The target is a Cupin 2 conserved barrel domain protein from Desulfocurvibacter africanus: MSESQEKASSRPGPSRKIVVLEDSFRVTEMTLPPGGEVRPHRHTWMTDVFYGLAGELLLKVEGQEAFRLACGASAEVRPGLLHGARNVGADEGRFLLVQHGGRYDFVEPSEDMAE

The starting design is a 78-residue helical minibinder: NKAILRAFKEVAKYFIKDFMENGGPSSDDDEEEVIEIVKHALEAVAKALKPNDPEASKELREIEEEAAEEIRYYFKKK

This is the structural model for those sequences.
Amino acid sequence: MSESQEKASSRPGPSRKIVVLEDSFRVTEMTLPPGGEVRPHRHTWMTDVFYGLAGELLLKVEGQEAFRLACGASAEVRPGLLHGARNVGADEGRFLLVQHGGRYDFVEPSEDMAE
Amino acid sequence: NKAILRAFKEVAKYFIKDFMENGGPSSDDDEEEVIEIVKHALEAVAKALKPNDPEASKELREIEEEAAEEIRYYFKKK
Repeated sequence: MSESQEKASSRPGPSRKIVVLEDSFRVTEMTLPPGGEVRPHRHTWMTDVFYGLAGELLLKVEGQEAFRLACGASAEVRPGLLHGARNVGADEGRFLLVQHGGRYDFVEPSEDMAE
Repeated sequence: NKAILRAFKEVAKYFIKDFMENGGPSSDDDEEEVIEIVKHALEAVAKALKPNDPEASKELREIEEEAAEEIRYYFKKK
């Protein structure tokens, strides 16, 4: 089969389009196919603000109940909190991500944070 | 701040171009729904970047009006 090196399955990740990129803040549009996932991660300094554009995303934030981000809804994730998202709808999910308050980083959990 | 005001304009331009290419965030949206979504997206950006800033709010309203006019123009052309 031409796909003989298929990886152990994971959900497809987001596509990103940069809208604004500055030293202290970023605005991006993120797109997730059905079943797609933004893997758990955290930002050391930045606050994430999510704003739903299309589709139905389930946003999970450490220490909080899962939040359904639909078109027009917004959510904020403070620095340091582990969070991720999944497109739980049948259509492409799109959301605006505003990151601000410090330097950008992207910290994935290590084996000691994986659960 | 001049970078943040430019960011508002870039967000508006981005969405107007996207809507021209794709017809809005949903294929079922009409012109008023698209305008509302864009205004709320701009307000989300402004709240995140310049909360409680009257000058930023004034500039935002002007940008929202310009975006709404441009969106109506695109929908009328279609």

The site is a largely hydrophobic sheet surface bordered by charges. Binder helix 1 lies against target V19, V20 and F25 and reaches E29 and R94, while helix 2 covers target V27, V49, Y51 and V98. Every structure and every shift in binding here comes from computation, not measurement. Each candidate is made from the parent sequence, the best design so far.

The first candidate carries S26→Y, at a binder loop position with no steady hold on the target. Once it is made, the predicted interaction is essentially preserved. The tyrosine finds no lasting partner either, although neighbouring binder P25 now meets target A54. The mutation is not kept.

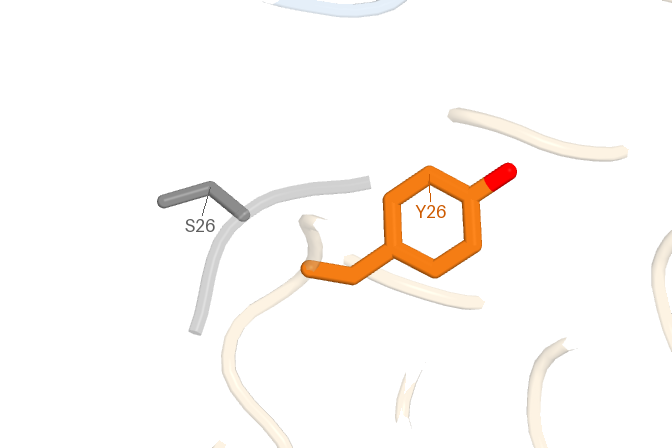
S26→Y, with the old side chain gray and the new one orange; target residues, blue in other close-ups, are too distant to draw. Each close-up shows one of several predicted models, with close polar atoms joined by dashes; the text counts only contacts that most of the models share.

Y14→W replaces a helix 1 tyrosine that rests against target K17, V19 and E29 and hydrogen-bonds to E29. Versus the parent sequence, it is predicted to bind far worse. No reliable pose emerges; perhaps this interface cannot absorb a larger ring and the loss of the hydroxyl.

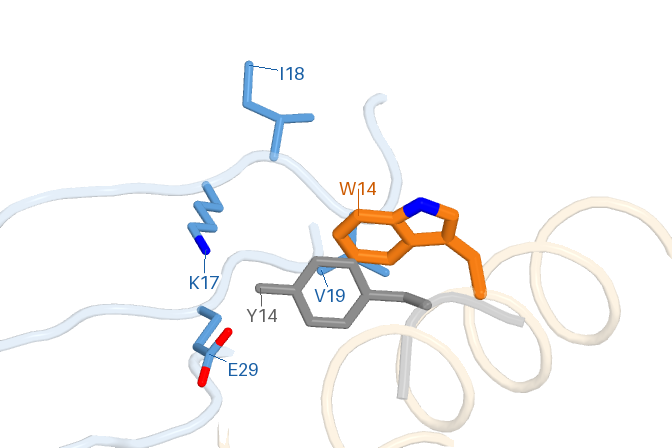
Y14→W laid onto the parent's pose, beside target K17, I18, V19 and E29.

A7→I enlarges a helix 1 alanine that touches target V20 and F25. When it is introduced, the modelled complex is weaker. The binder cannot be placed with confidence, so no contacts explain the loss, and alanine stays.

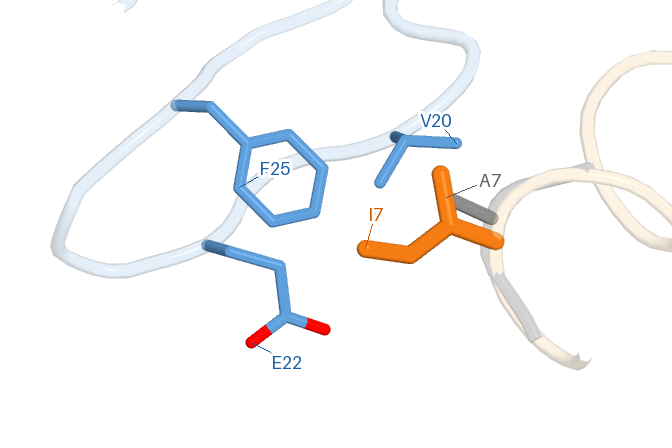
A7→I laid onto the parent's pose, near target V20, E22 and F25.

The next candidate pairs A41→G, where helix 2 grazes target Y51 and L96, with A56→V, off the interface in helix 3. The variant is expected to be better able to bind, and both mutations enter the parent sequence. The G41 backbone hydrogen-bonds to target Y51, while V56 makes no steady contact. Helix 1 also adjusts, with binder V11 trading target V19 for V27 and binder Y14 trading target K17 for L53. Losing a methyl may let helix 2 settle closer, but neither mutation is tested alone.

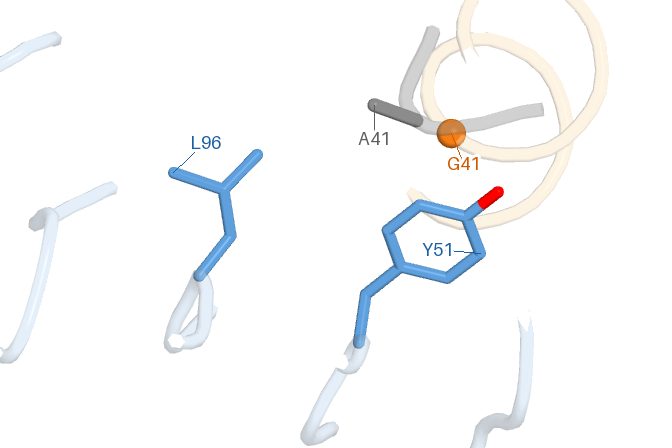
A41→G with target Y51 and L96.

D18→E lengthens a helix 1 aspartate that forms a salt bridge with target R94 close to the like-charged E29, and G24→L alters a loop residue without steady contacts. Once both are made, the predicted interaction is undermined. E18 pairs with target K17 instead, still near E29, and binder Y14 loses a hydrogen bond to R94; L24 finds no partner. Letting go of R94 is a plausible cost, though the loop mutation may contribute.

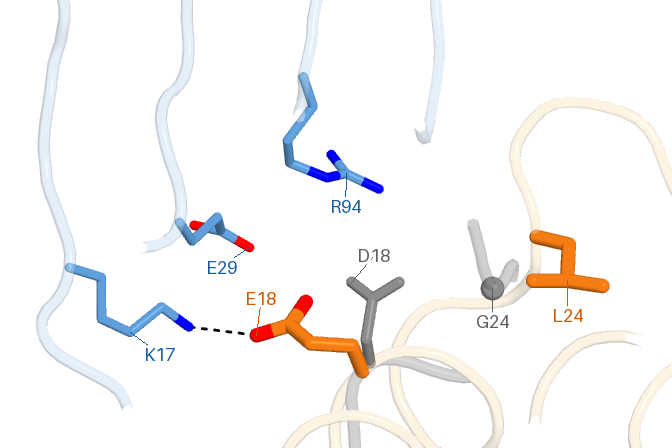
D18→E and G24→L, with target K17, E29 and R94.

Y14→F removes the hydroxyl through which binder Y14 bonds to target E29 and R94, keeping the ring that lies against V19, L53 and L96. Compared with the parent sequence, it binds far worse in the prediction, and its placement is uncertain. So small a chemical change suggests that those hydrogen bonds anchor this version of the interface.

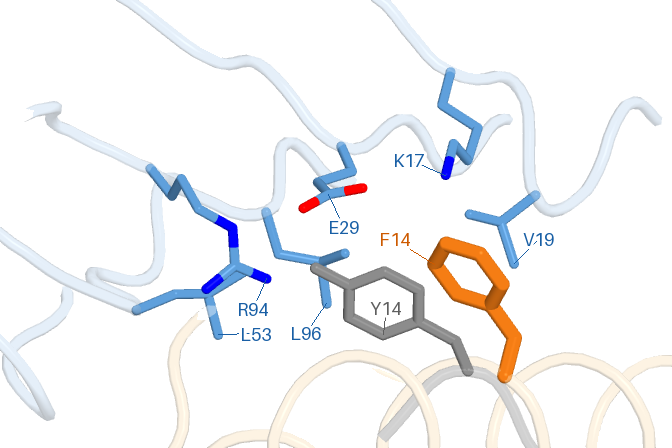
Y14→F among target K17, V19, E29, L53, R94 and L96.

D18→K reverses the binder charge facing target R94, and H40→E replaces a helix 2 histidine lying against target Y51. With both introduced, the computed complex is much weaker and has no dependable pose. Lysine could repel R94, and a carboxylate may suit the aromatic surface poorly, but the effects cannot be separated.

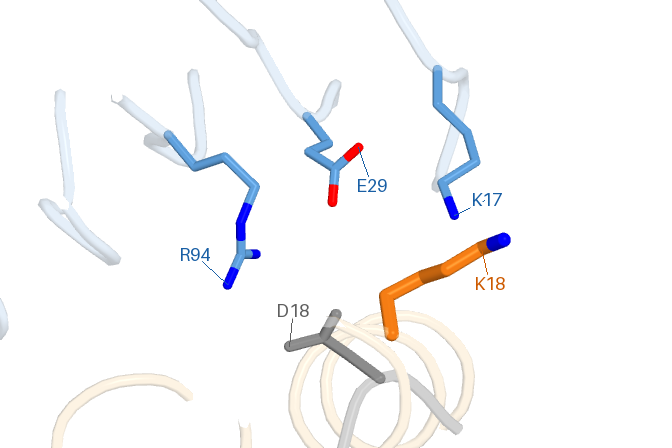
D18→K laid onto the parent's pose, near target K17, E29 and R94.

I37→F changes a helix 2 residue that touches target C71 and hydrogen-bonds through its backbone to Y51. The variant is predicted to leave the binder better able to bind. Phenylalanine keeps that bond and spreads across target Y51, L53, C71 and G72, probably because a flat ring covers this patch more fully than a branched chain. It is carried forward.

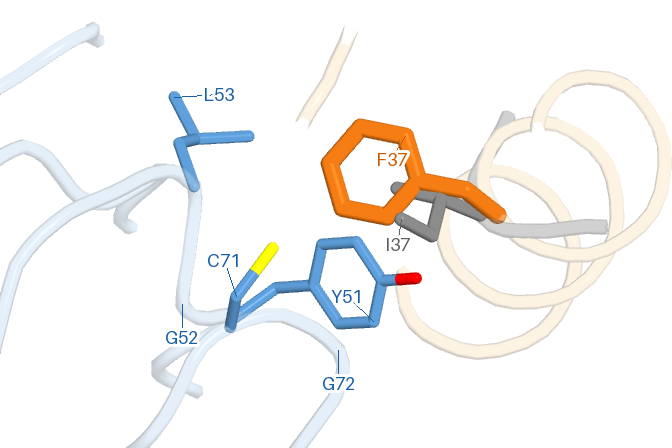
I37→F with target Y51, G52, L53, C71 and G72.

F15→I replaces a helix 1 ring contacting target Y51, L53 and L96, while L49→R replaces a helix 2 leucine contacting target F25 and V98. Once these are made, the modelled interaction is severely undermined. I15 reaches only L96, R49 holds nothing steadily, and binder Y14 loses target L53 and R94. Hydrophobic packing seems to thin in two places, so neither mutation takes sole blame.

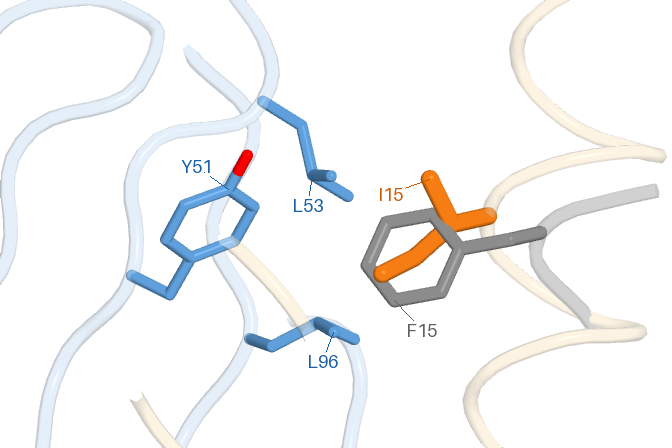
F15→I with target Y51, L53 and L96.

F37→K puts lysine in place of the binder ring covering target Y51, L53, C71 and G72. Against the parent sequence, predicted binding is far worse. No trustworthy pose results, but a flexible, charged side chain is presumably costly to bury on this mostly nonpolar patch.

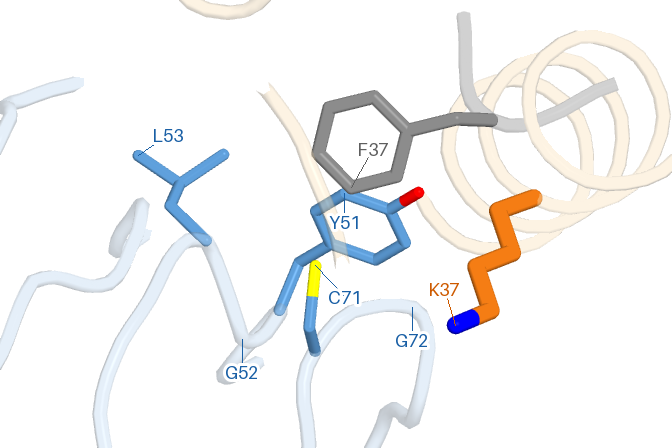
F37→K with target Y51, G52, L53, C71 and G72.

A7→I returns at the alanine touching target V20 and F25, now in a binder carrying G41, V56 and F37. When it is introduced here, the predicted complex is tighter, and the mutation is kept. I7 contacts target V20, E22 and F25, and binder V45 and A48 gain F25, while binder A3 and I4 lose E22 and F25 respectively. Given its earlier failure, the extra bulk probably pays only when the rest of the interface is suitably seated.

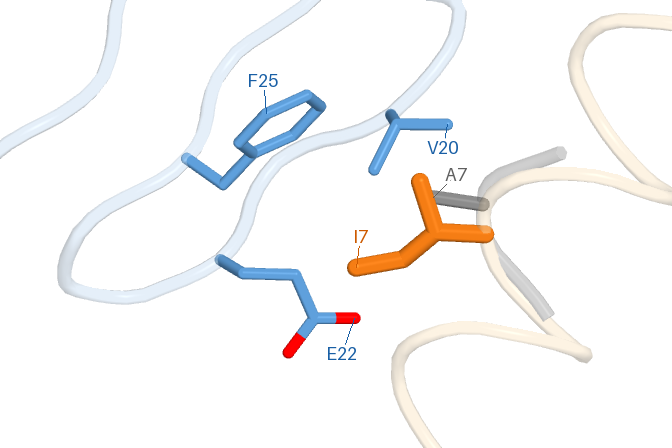
A7→I with target V20, E22 and F25.

A44→I enlarges a helix 2 alanine that only brushes target V49. This variant is expected to be better able to bind. Isoleucine rests on both V49 and Y51 of the target, apparently filling enough space to outweigh losing the backbone hydrogen bonds from binder G41 and A48 to target Y51 and H100, and binder V11's contact with V27. It joins the parent sequence.

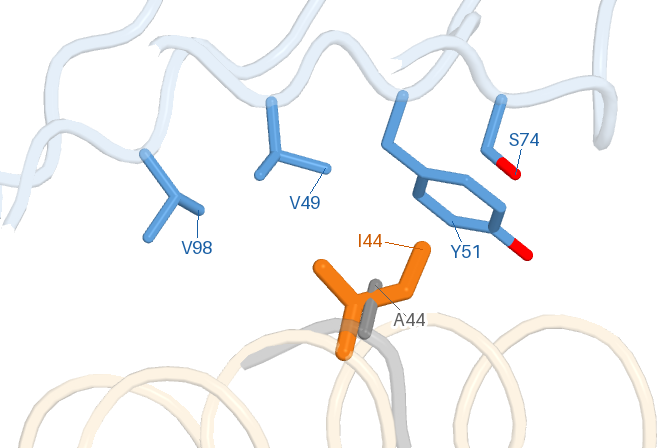
A44→I with target V49, Y51, S74 and V98.

Y14→W and S26→Y now come together. Binder Y14 touches target V19, E29 and L96 and bonds to E29, while S26 has no steady partner. Once both are made, the computed interaction stays about level, and neither is kept. W14 loses the hydrogen bond but adds target L53, and Y26 takes over target C71 from binder F37. Added packing here or elsewhere may let this interface tolerate a tryptophan that the starting one could not.

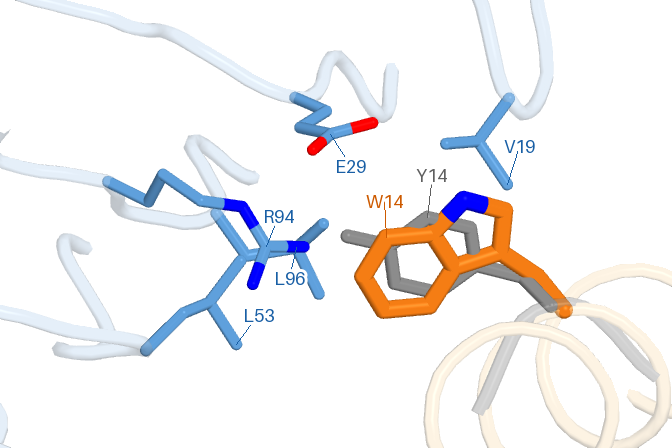
Y14→W with target V19, E29, L53, R94 and L96.

E10→K reverses a helix 1 charge that skims target V19 and V20. Versus the parent sequence, it is predicted to bind about equally well. Lysine leans on V20 without forming a salt bridge, which suggests that charge matters little here. Glutamate stays.

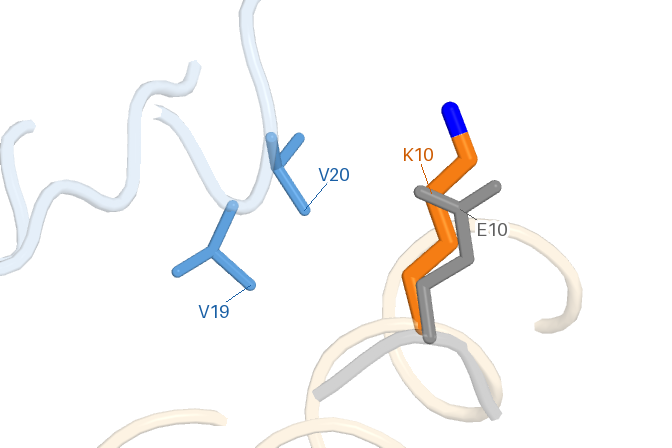
E10→K with target V19 and V20.

S26→Y is tried alone again, at the binder's unengaged loop serine. When it is introduced, the modelled complex is scarcely different, and serine remains. Y26 reaches target C71 with no evident benefit, making it less likely that it masked a large tryptophan penalty in the earlier pair.

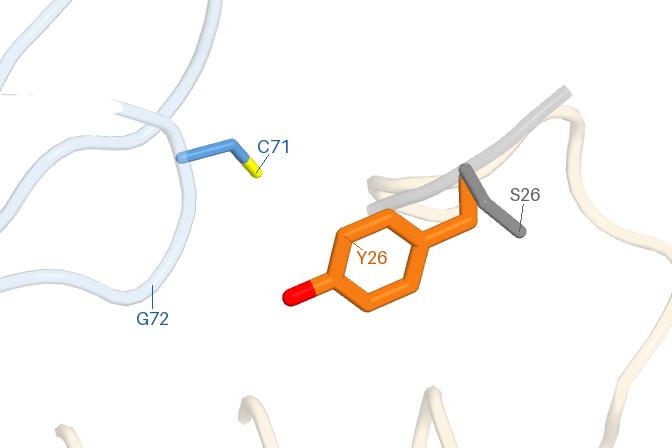
S26→Y with target C71 and G72.

R6→W replaces the helix 1 arginine paired with target E22, and F15→H changes the binder ring against target Y51 and L96. The variant is predicted to be far less able to bind, and no convincing pose is found. A lost salt bridge, a polar ring on a hydrophobic surface, or both could be responsible.

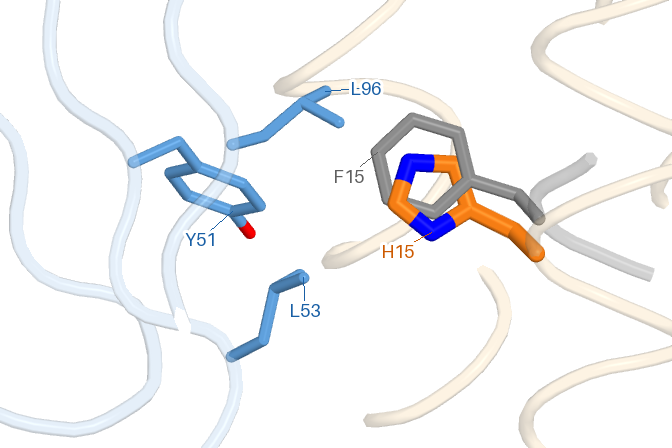
F15→H laid onto the parent's pose, near target Y51, L53 and L96.

H40→N replaces the binder histidine that lies on target Y51 and hydrogen-bonds to the G72 backbone. Once it is made, the predicted interaction is roughly preserved. Asparagine keeps the Y51 contact without that bond, which therefore seems dispensable. The parent sequence keeps histidine.

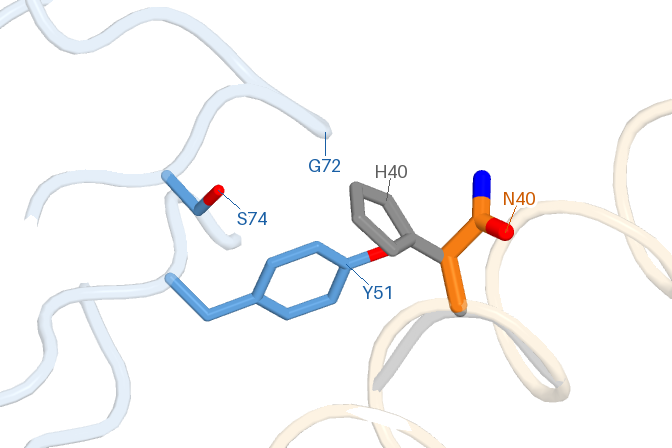
H40→N with target Y51, G72 and S74.

R6→Y removes the binder's salt bridge to target E22. Relative to the parent sequence, it is computed to bind about as well and is not adopted. Tyrosine settles on target V20, and binder V11 regains target V27, so packing may offset the lost charge pair. This points suspicion at F15→H in the earlier double mutant, though tyrosine is not tryptophan.

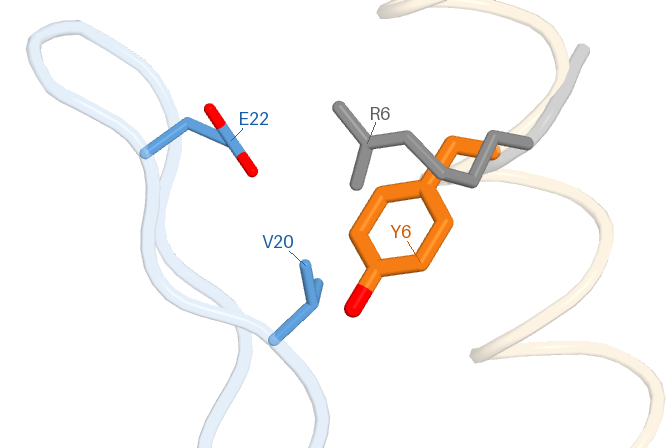
R6→Y with target V20 and E22.

L49→R, now alone, replaces the binder leucine against target F25. When it is introduced, the predicted complex is weaker. Arginine still touches F25 and pairs with target E22, but binder R6 loses its own bridge to E22. The likely net effect is to swap one salt bridge for another while bringing charge to a hydrophobic contact.

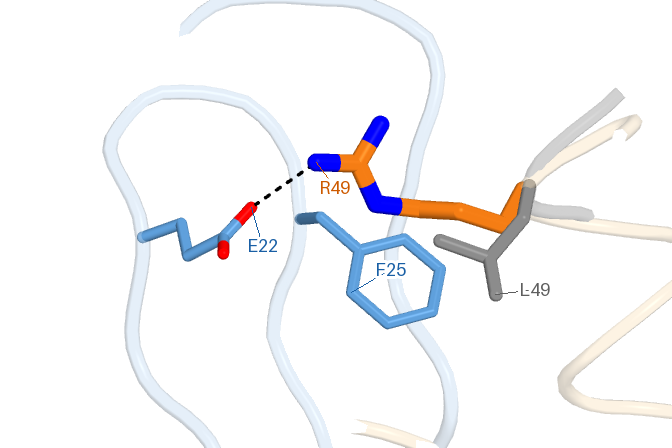
L49→R with target E22 and F25.

The best design, predicted to bind far better than the start, carries A7→I, I37→F, A41→G, A44→I and A56→V: NKAILRIFKEVAKYFIKDFMENGGPSSDDDEEEVIEFVKHGLEIVAKALKPNDPEVSKELREIEEEAAEEIRYYFKKK

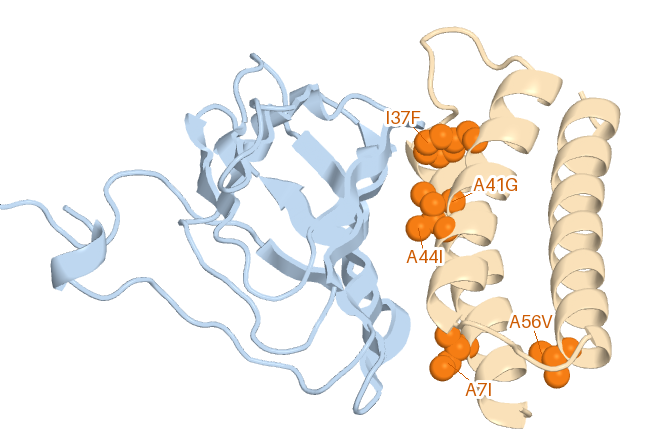
The final complex, with the target pale blue, the binder pale orange and the side chains that differ from the start as orange spheres.

The predictions favor fuller hydrophobic coverage of this sheet: phenylalanine at binder position 37 over target Y51, L53, C71 and G72, isoleucine at 44 on V49 and Y51, and isoleucine at 7 against V20 and F25. The last helps only after other changes are in place, and glycine at 41 is supported only together with valine at 56. They also favor keeping binder F15 and L49 bulky and nonpolar, although the evidence for F15 comes from paired mutations.

At the polar edge, the preferred binder residues are tyrosine at 14, bonded to target E29, and probably aspartate at 18, facing target R94. Binder positions 6, 10, 26 and 40 each accept a single substitution without predicted gain. The changes to avoid are positive charge at 37 or 49 and phenylalanine at 14, where tryptophan is tolerated only in a later, better-packed design.